Nanobody substitutions against ribosomal protein uL24

The target is bacterial uL24, a protein of the large ribosomal subunit. The site spans several strands and their adjoining loops, where charged side chains lie among hydrophobic patches. The binder is a 118-residue nanobody, numbered sequentially along the chain and not by an antibody scheme. Nothing here has been assayed: all structures and effects on binding are computed predictions.

Target sequence: MKIKKGDEVVVITGKNRGDRGRVLMVMPTTMRVLVEGVNLQKKAVRPSPKYPNGGIIEMEGPIHYSNVQLAERYDSSKRRAAGAGAAKPAAKAATKSKAKAKAKAESED

Starting binder: QVQLVEYGGGSVQAGGYLRLSCVASGSTFSILSLGWYRQAPGKERELVASITTSGRTNYADSVKGRFTISRDNAKNTVYLQMNSLKPEDTAVYYCAARDFDNPDEYYWGQGTQVTVSS

Predicted structure:
């Protein structure tokens, strides 16, 4: 399983479990990724032309590859336990039981 | 490269409301993550609210339930609706943007003063 910049992922374990976002950056050497809006950490920046007064900004902290899963795979996975038995072609998983996912994606994440 | 201009600041009494807007240019708006930061005199700049390229929002605890961030990609504009304003909300409010393709770079507007009198 290979995670690339721009992929949407879900954090599947750890303190950020359940959060999702798009991959901003992949760090192959350390096997970590930055995920937009996830694992936000405060970063002090020194005064510079881009930050005239310096200050504290928020930026994503790294998350290990093993702690994330592609959102497409996560959403369609056996964790819903209805896939094989239902064998239906429609994208119904996003409907009723996932009404919370569509609406809750903005509230939970 | 990205340029941001804030509008809507001003003075209001406690309990009042204001709506800030920030118009972005110089980059494709849909790939910007956007936010509002504020800085009161003698304090560090702090995040107030942010909204990702996919529309997911985040709020500082001190403003949850009172402030709402939103974006209108058709108008290249991000908004901050500020309700139930308190004197401690007095600060310069800065629009911030971060390009998805260059996530280490923040772009800032000039700031707009919000003053809440008791």
């Amino acid at each position: 399983m290979k995670i690339k910049k721009g992929d949407e992922v879900v954090v599947i374990t750890g303190k950020n479990r359940g959060d999702r976002g798009r991959v901003l950056m992949v760090m192959p050497t350390t096997m970590r990724v930055l995920v937009e809006g996830v694992n936000l950490q405060k970063k002090a920046v020194r005064p510079s032309p881009k930050y005239p007064n310096g200050g504290i900004i928020e930026m994503e902290g790294p998350i290990h590859y093993s702690n994330v899963q592609l959102a497409e795979r996560y959403d369609s996975s056996k964790r819903r336990a209805a896939g094989a038995g239902a064998a239906k072609p429609a994208a119904k998983a996003a409907t009723k039981s996932k009404a919370k996912a569509k609406a809750k994606a903005e509230s939970e994440d | 490269q990205v340029q941001l201009v804030e509008y809507g600041g001003g003075s209001v009494q406690a309990g009042g409301y204001l709506r800030l807007s920030c118009v972005a240019s110089g980059s494709t708006f849909s790939i910007l993550s956007l936010g509002w930061y504020r800085q009161a005199p003698g304090k560090e700049r702090e995040l107030v609210a942010s909204i990702t390229t996919s529309g997911r929002t985040n709020y500082a605890d001190s403003v949850k339930g009172r402030f709402t961030i939103s974006r209108d990609n058709a108008k290249n504009t991000v908004y901050l609706q500020m309700n139930s304003l308190k004197p401690e909300d007095t600060a310069v409010y800065y629009c911030a943007a971060r390009d998805f393709d260059n996530p280490d770079e923040y772009y800032w507007g000039q700031g707009t003063q919000v003053t809440v009198s008791s």

At the start, the binder's CDR2 sits against target Arg22, Glu36, Gly37 and Leu40. Its CDR3 reaches from target Lys5 and Leu24 across to Glu60, Lys50 and Tyr51, while framework Tyr37, Leu47 and Trp108 lie along target Tyr51, Ile57 and Glu58. Each design is built on the baseline, the best binder up to that point, and compared with it.

The first design changes phenylalanine 100 to aspartate and aspartate 101 to tyrosine, both in CDR3. Next to the baseline, it is predicted to bind far worse. Phe100 normally rests against target Lys5, Gly6, Arg22 and Leu24, and the backbone of Asp101 hydrogen-bonds to Lys5. The variant has no reliable placement on the target. A small carboxylate is probably a poor replacement for a partly enclosed ring, though Tyr101 may share responsibility.

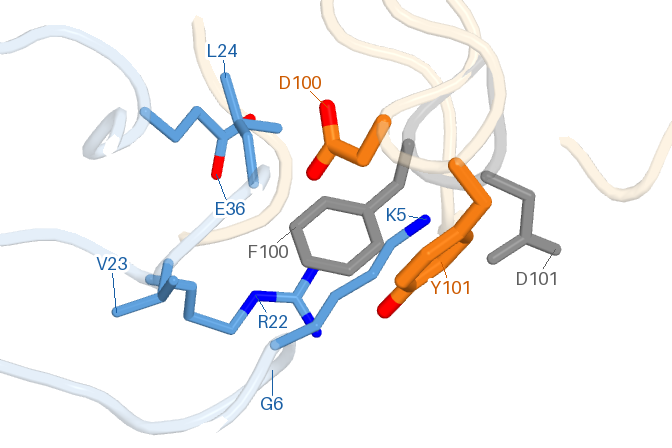
Phenylalanine 100 to aspartate and aspartate 101 to tyrosine are overlaid on the baseline pose near target Lys5, Arg22 and Leu24, with old side chains gray, new ones orange and target residues blue. The close-ups each come from a single predicted structure, whose polar contacts are dashed; the text counts only contacts that most of the models share.

The next design changes arginine 98 to valine in CDR3. Its predicted affinity comes out far behind the baseline. Arg98 forms a salt bridge with target Glu60, and with valine the binding mode becomes uncertain. Because this substitution stands alone, it ties the loss to position 98, probably through removal of the reach and positive charge needed to meet Glu60.

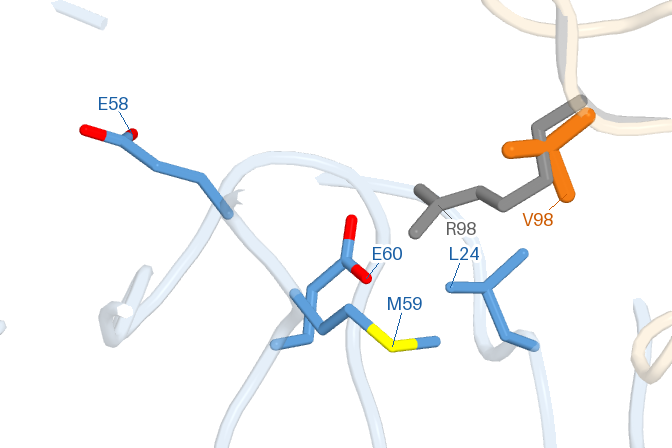
Arginine 98 to valine is overlaid on the baseline pose near target Glu58, Met59 and Glu60.

After arginine 56 to leucine in CDR2 and arginine 98 to phenylalanine, the binder is expected to show a large loss in affinity. Arg56 donates a hydrogen bond to the backbone of target Gly37, which a leucine side chain cannot do, and phenylalanine offers Glu60 no countercharge. No dependable pose emerges. The change at 98 could be enough, so the cost of Leu56 is unknown.

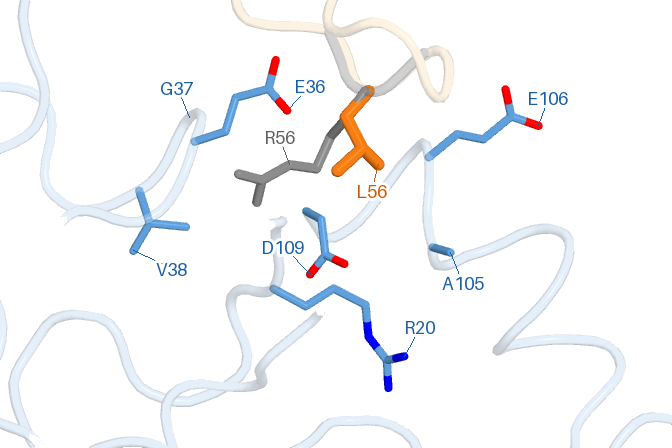
Arginine 56 to leucine is overlaid on the baseline pose near target Arg20, Glu36 and Gly37.

With threonine 52 to valine and threonine 53 to valine applied in CDR2, predicted binding is reduced. Both threonines touch target Glu36, and Thr53 hydrogen-bonds to it and to Arg22. Valine keeps the shape of threonine but swaps its hydroxyl for a methyl. The variant's placement is unresolved, but losing a hydroxyl between these charged residues is a plausible cause.

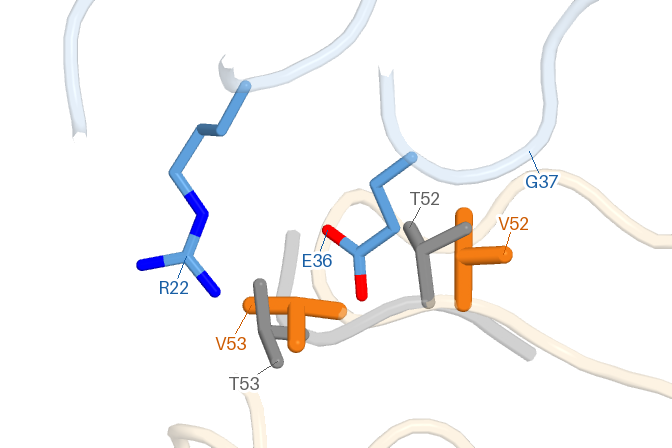
Threonine 52 to valine and threonine 53 to valine are shown with target Arg22, Glu36 and Gly37.

Another design combines arginine 98 to isoleucine, phenylalanine 100 to glycine, aspartate 101 to serine and tyrosine 106 to arginine. The prediction is that these CDR3 substitutions greatly weaken binding. They remove the partner of target Glu60, the ring beside Leu24, and the tyrosine that lies against Tyr51 and Ile57 and hydrogen-bonds to the Glu58 backbone. The complex is too uncertain to show new contacts, and the loss cannot be divided among the substitutions.

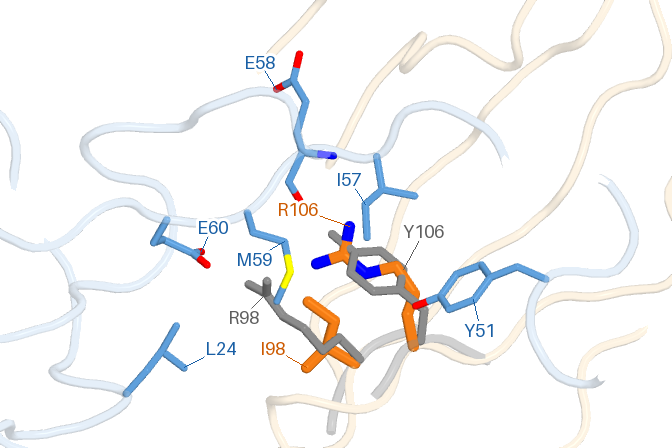
Tyrosine 106 to arginine and arginine 98 to isoleucine are overlaid on the baseline pose near target Tyr51, Ile57 and Glu60.

In the model, arginine 56 to aspartate, arginine 98 to asparagine, phenylalanine 100 to tyrosine and proline 103 to tyrosine leave the binder much worse at binding the target. The side chains that served target Gly37 and Glu60 are shortened and lose their positive charge, while both residues touching Leu24 grow larger. No clear pose results. Asparagine is polar but, like the other replacements at 98, cannot form a salt bridge.

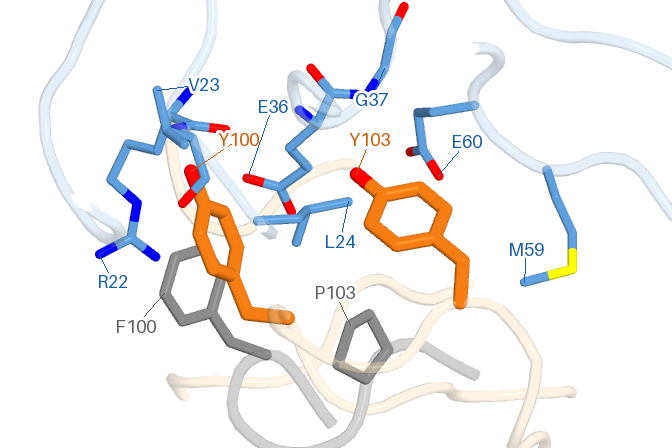
Phenylalanine 100 to tyrosine and proline 103 to tyrosine are overlaid on the baseline pose near target Arg22, Leu24 and Glu60.

A design with serine 33 to alanine, threonine 52 to valine, phenylalanine 100 to tyrosine and tyrosine 106 to glutamate is predicted to bind far less well than the baseline. Ser33, in CDR1, only grazes target Glu36, beside Thr52. Tyr100 adds a hydroxyl to a closely surrounded ring, and Glu106 puts a charge where an aromatic face met target Tyr51 and Ile57. Either might be costly, but the placement is too doubtful to say. Keeping Arg98 is evidently not enough.

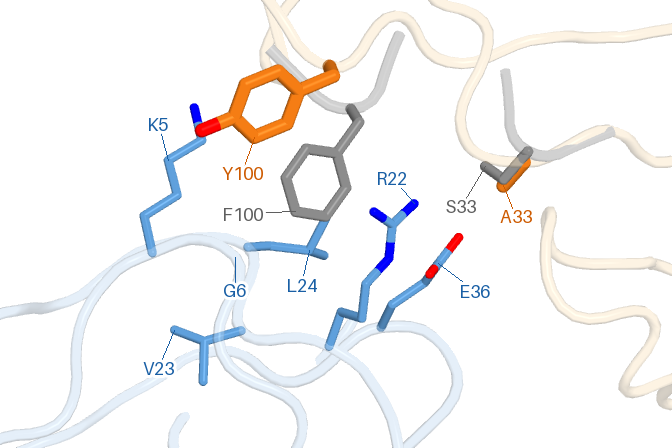
Phenylalanine 100 to tyrosine and serine 33 to alanine are overlaid on the baseline pose near target Arg22, Leu24 and Glu36.

With glutamate 105 to serine and tyrosine 106 to phenylalanine in CDR3, the computed affinity comes out ahead. Ser105 gives up the salt bridge to target Lys50 and has no lasting contact of its own. Phe106 stays against target Tyr51 but loses Ile57 and the hydrogen bond to the Glu58 backbone. These losses do not explain the gain, although they suggest that the Lys50 salt bridge is dispensable. The design becomes the baseline, and both substitutions carry forward.

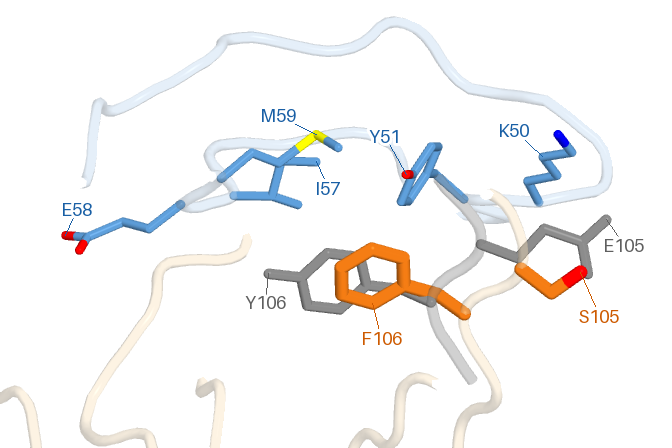
Tyrosine 106 to phenylalanine and glutamate 105 to serine are shown with target Lys50, Tyr51, Ile57 and Glu58.

After threonine 53 to tyrosine and phenylalanine 100 to lysine, the binder is predicted to suffer a large loss in affinity. In this baseline, Phe100 also touches target Val23 and Glu36 and hydrogen-bonds to Lys5 through its backbone. Lysine would bring positive charge close to target Lys5 and Arg22, and tyrosine is probably too long to reproduce the hydrogen bonds of Thr53. The variant finds no well-defined pose.

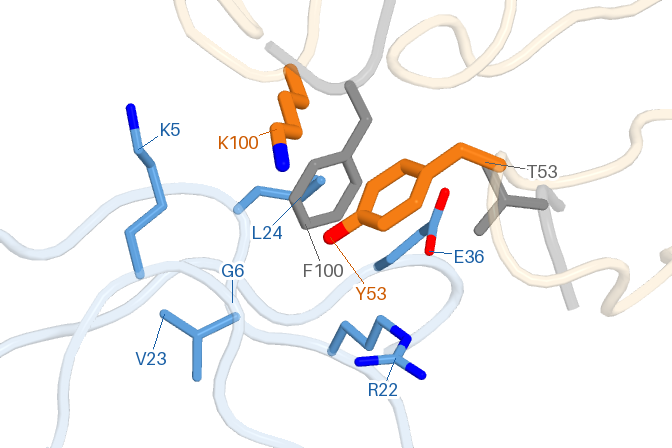
Phenylalanine 100 to lysine and threonine 53 to tyrosine are shown with target Lys5, Arg22, Leu24 and Glu36.

With threonine 52 to valine, asparagine 58 to leucine, aspartate 104 to asparagine and phenylalanine 106 to tyrosine, modelled binding is sharply reduced. Val52 and Leu58 keep their predecessors' contacts with target Glu36 and Leu40. Position 104 trades a glancing contact with target Met25 for equally light ones with Tyr51 and Met59, and Tyr106 regains Ile57 and the Glu58 backbone. Elsewhere, Phe100 loses its backbone hydrogen bond to Lys5. These modest changes do not readily account for so large a drop.

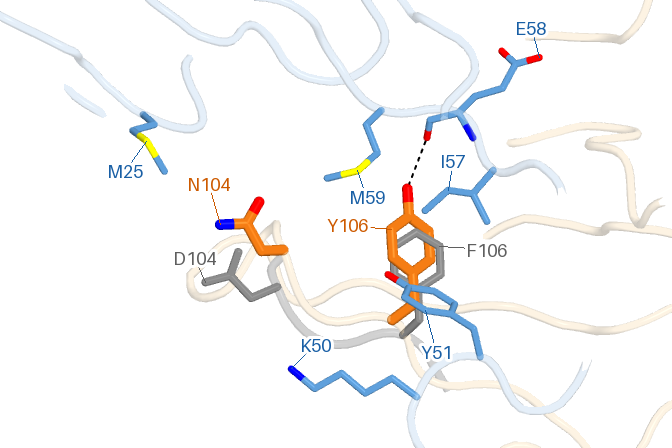
Phenylalanine 106 to tyrosine and aspartate 104 to asparagine are shown with target Met25, Tyr51, Ile57 and Met59.

Serine 54 to arginine, alone in CDR2, is expected to leave binding about unchanged. Serine has no persistent contact, whereas arginine reaches a salt bridge with target Glu8 and lies against target Arg22. Repulsion between the arginines may offset the attraction to Glu8. The substitution is not retained here.

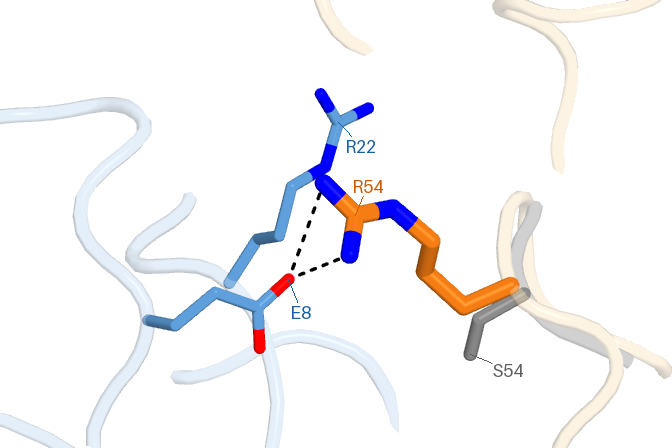
Serine 54 to arginine is shown with target Glu8 and Arg22.

In the model, threonine 52 to isoleucine with aspartate 104 to glutamine leaves the binder worse at binding the target. Ile52 extends its contact from target Glu36 to Gly37, Gln104 settles against Met25, Leu34 and Met59, and binder Arg56 gains a hydrogen bond to the Glu36 backbone. The added contact does not explain the decline. One possibility is that a nonpolar group beside Glu36, or an amide against hydrophobic residues, costs more in lost hydration than it returns.

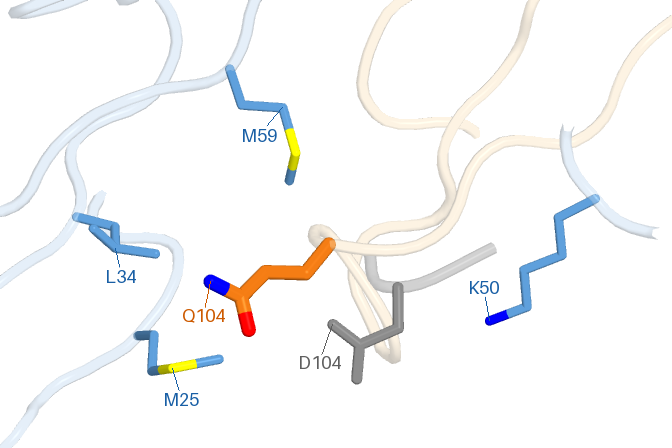
Aspartate 104 to glutamine is shown with target Met25, Leu34 and Met59.

Next to the baseline, the arginine 56 to lysine variant is predicted to bind better. In the baseline, Arg56 has shifted from its starting position into a salt bridge with target Asp19. Lys56 instead hydrogen-bonds to the backbone of target Gly37, as arginine did at the start. Its compact amine may suit that carbonyl better while preserving the positive charge. This isolated substitution joins Ser105 and Phe106 in the new baseline.

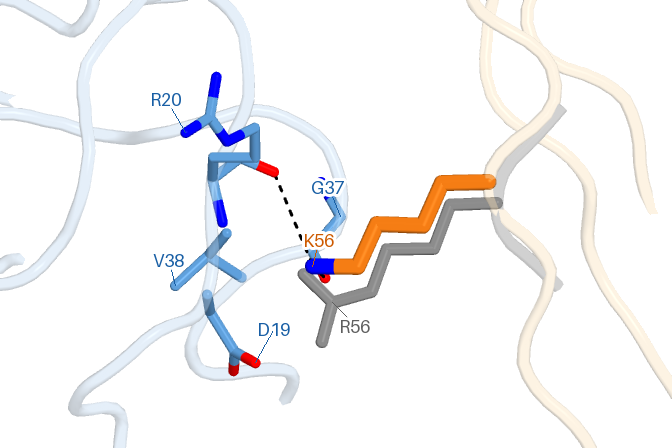
Arginine 56 to lysine is shown with target Asp19, Arg20 and Gly37.

For serine 54 to arginine with phenylalanine 106 to tyrosine, the predicted affinity comes out far behind. Arg54 again pairs with target Glu8, this time near the like charge of Arg20, and Tyr106 recovers Ile57 and the Glu58 backbone. Binder Leu32 gains contact with target Leu24 and Glu36, and binder Gln39 with target Asn53. However, Thr53 no longer presses against Glu36, Asn58 leaves Leu40, and Phe100 leaves Val23. This suggests that the binder shifts at the expense of established contacts.

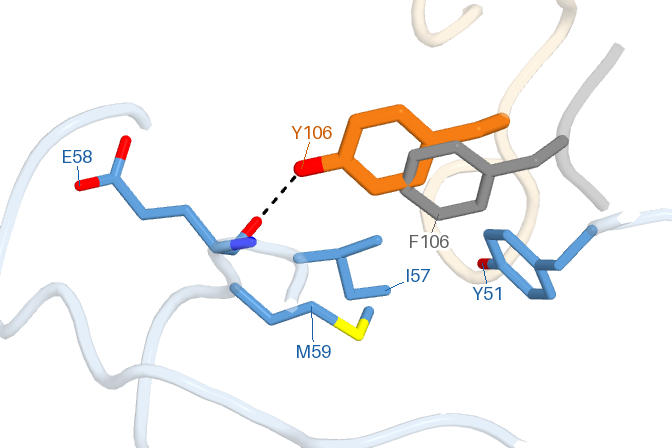
Phenylalanine 106 to tyrosine is shown with target Tyr51, Ile57 and Glu58.

After isoleucine 31 to serine, serine 54 to arginine, asparagine 58 to histidine and phenylalanine 106 to tyrosine, the binder is expected to show a gain in affinity. Position 31, in CDR1, has no sustained target contact before or after. His58 keeps the asparagine's contact with target Leu40 and its hydrogen bond to Glu58. Arg54 pairs with Glu8 while lying against Arg22, and Tyr106 rests on Lys50 and Tyr51. Phe100 loses contact with Glu36, and Asp101 loses its backbone hydrogen bond to Lys5.

Only Ser31 and His58 distinguish this design from the preceding one, so one or both must reverse the predicted result, though their own contacts do not show how. All four substitutions enter the baseline.

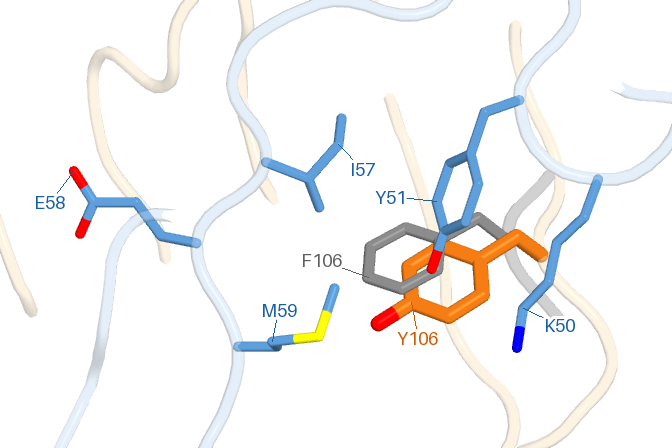
Phenylalanine 106 to tyrosine is shown with target Lys50, Tyr51 and Ile57.

With threonine 53 to tyrosine and phenylalanine 100 to valine applied, predicted binding is greatly reduced. The Thr53 hydrogen bonds to target Arg22 and Glu36 are again at stake, and valine, though hydrophobic, is probably too small to span the surface from Lys5 to Leu24. The variant has no trustworthy pose, and the substitutions cannot be judged separately.

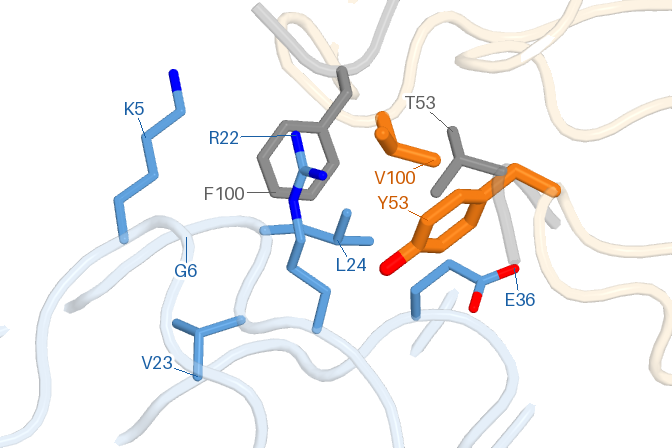
Phenylalanine 100 to valine and threonine 53 to tyrosine are shown with target Lys5, Arg22, Leu24 and Glu36.

The best design overall carries isoleucine 31 to serine, serine 54 to arginine, arginine 56 to lysine, asparagine 58 to histidine and glutamate 105 to serine, with position 106 back at tyrosine. It is predicted to bind far better than the starting nanobody, and its interface is modelled with confidence.

Final binder: QVQLVEYGGGSVQAGGYLRLSCVASGSTFSSLSLGWYRQAPGKERELVASITTRGKTHYADSVKGRFTISRDNAKNTVYLQMNSLKPEDTAVYYCAARDFDNPDSYYWGQGTQVTVSS

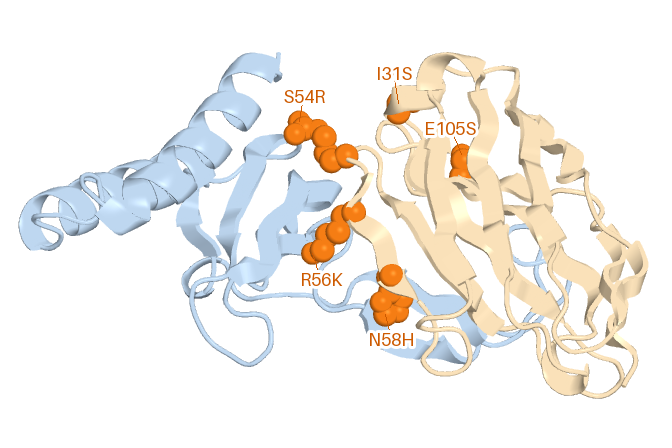
The final complex shows the target in pale blue and the binder in pale orange, with side chains that differ from the start as orange spheres.

Against this target, the predictions favor keeping binder Arg98 opposite Glu60, Phe100 on the surface around Arg22 and Leu24, and the small hydroxyl-bearing Thr53 at Arg22 and Glu36. The evidence is most direct for Arg98, since the other two are only changed in combination. They also favor lysine at 56, which finally hydrogen-bonds to the backbones of target Arg20 and Gly37, and an aromatic ring at 106 against target Tyr51. Histidine at 58 suits Leu40 and Glu58 as part of a combination, while the value of Arg54 beside Glu8 depends on its context. The framework supplies contacts that are never tested by substitution: Tyr37, Glu44, Arg45, Leu47 and Trp108 together follow the target from Lys50 to Glu58.

The predictions argue against an uncharged residue at 98 and, less directly, against replacing Phe100, putting nonpolar or bulky side chains at 52 and 53, or placing a charge at 106. An extra salt bridge or a wider contact does not by itself raise predicted affinity here, so each addition should be judged together with what happens to the rest of the interface.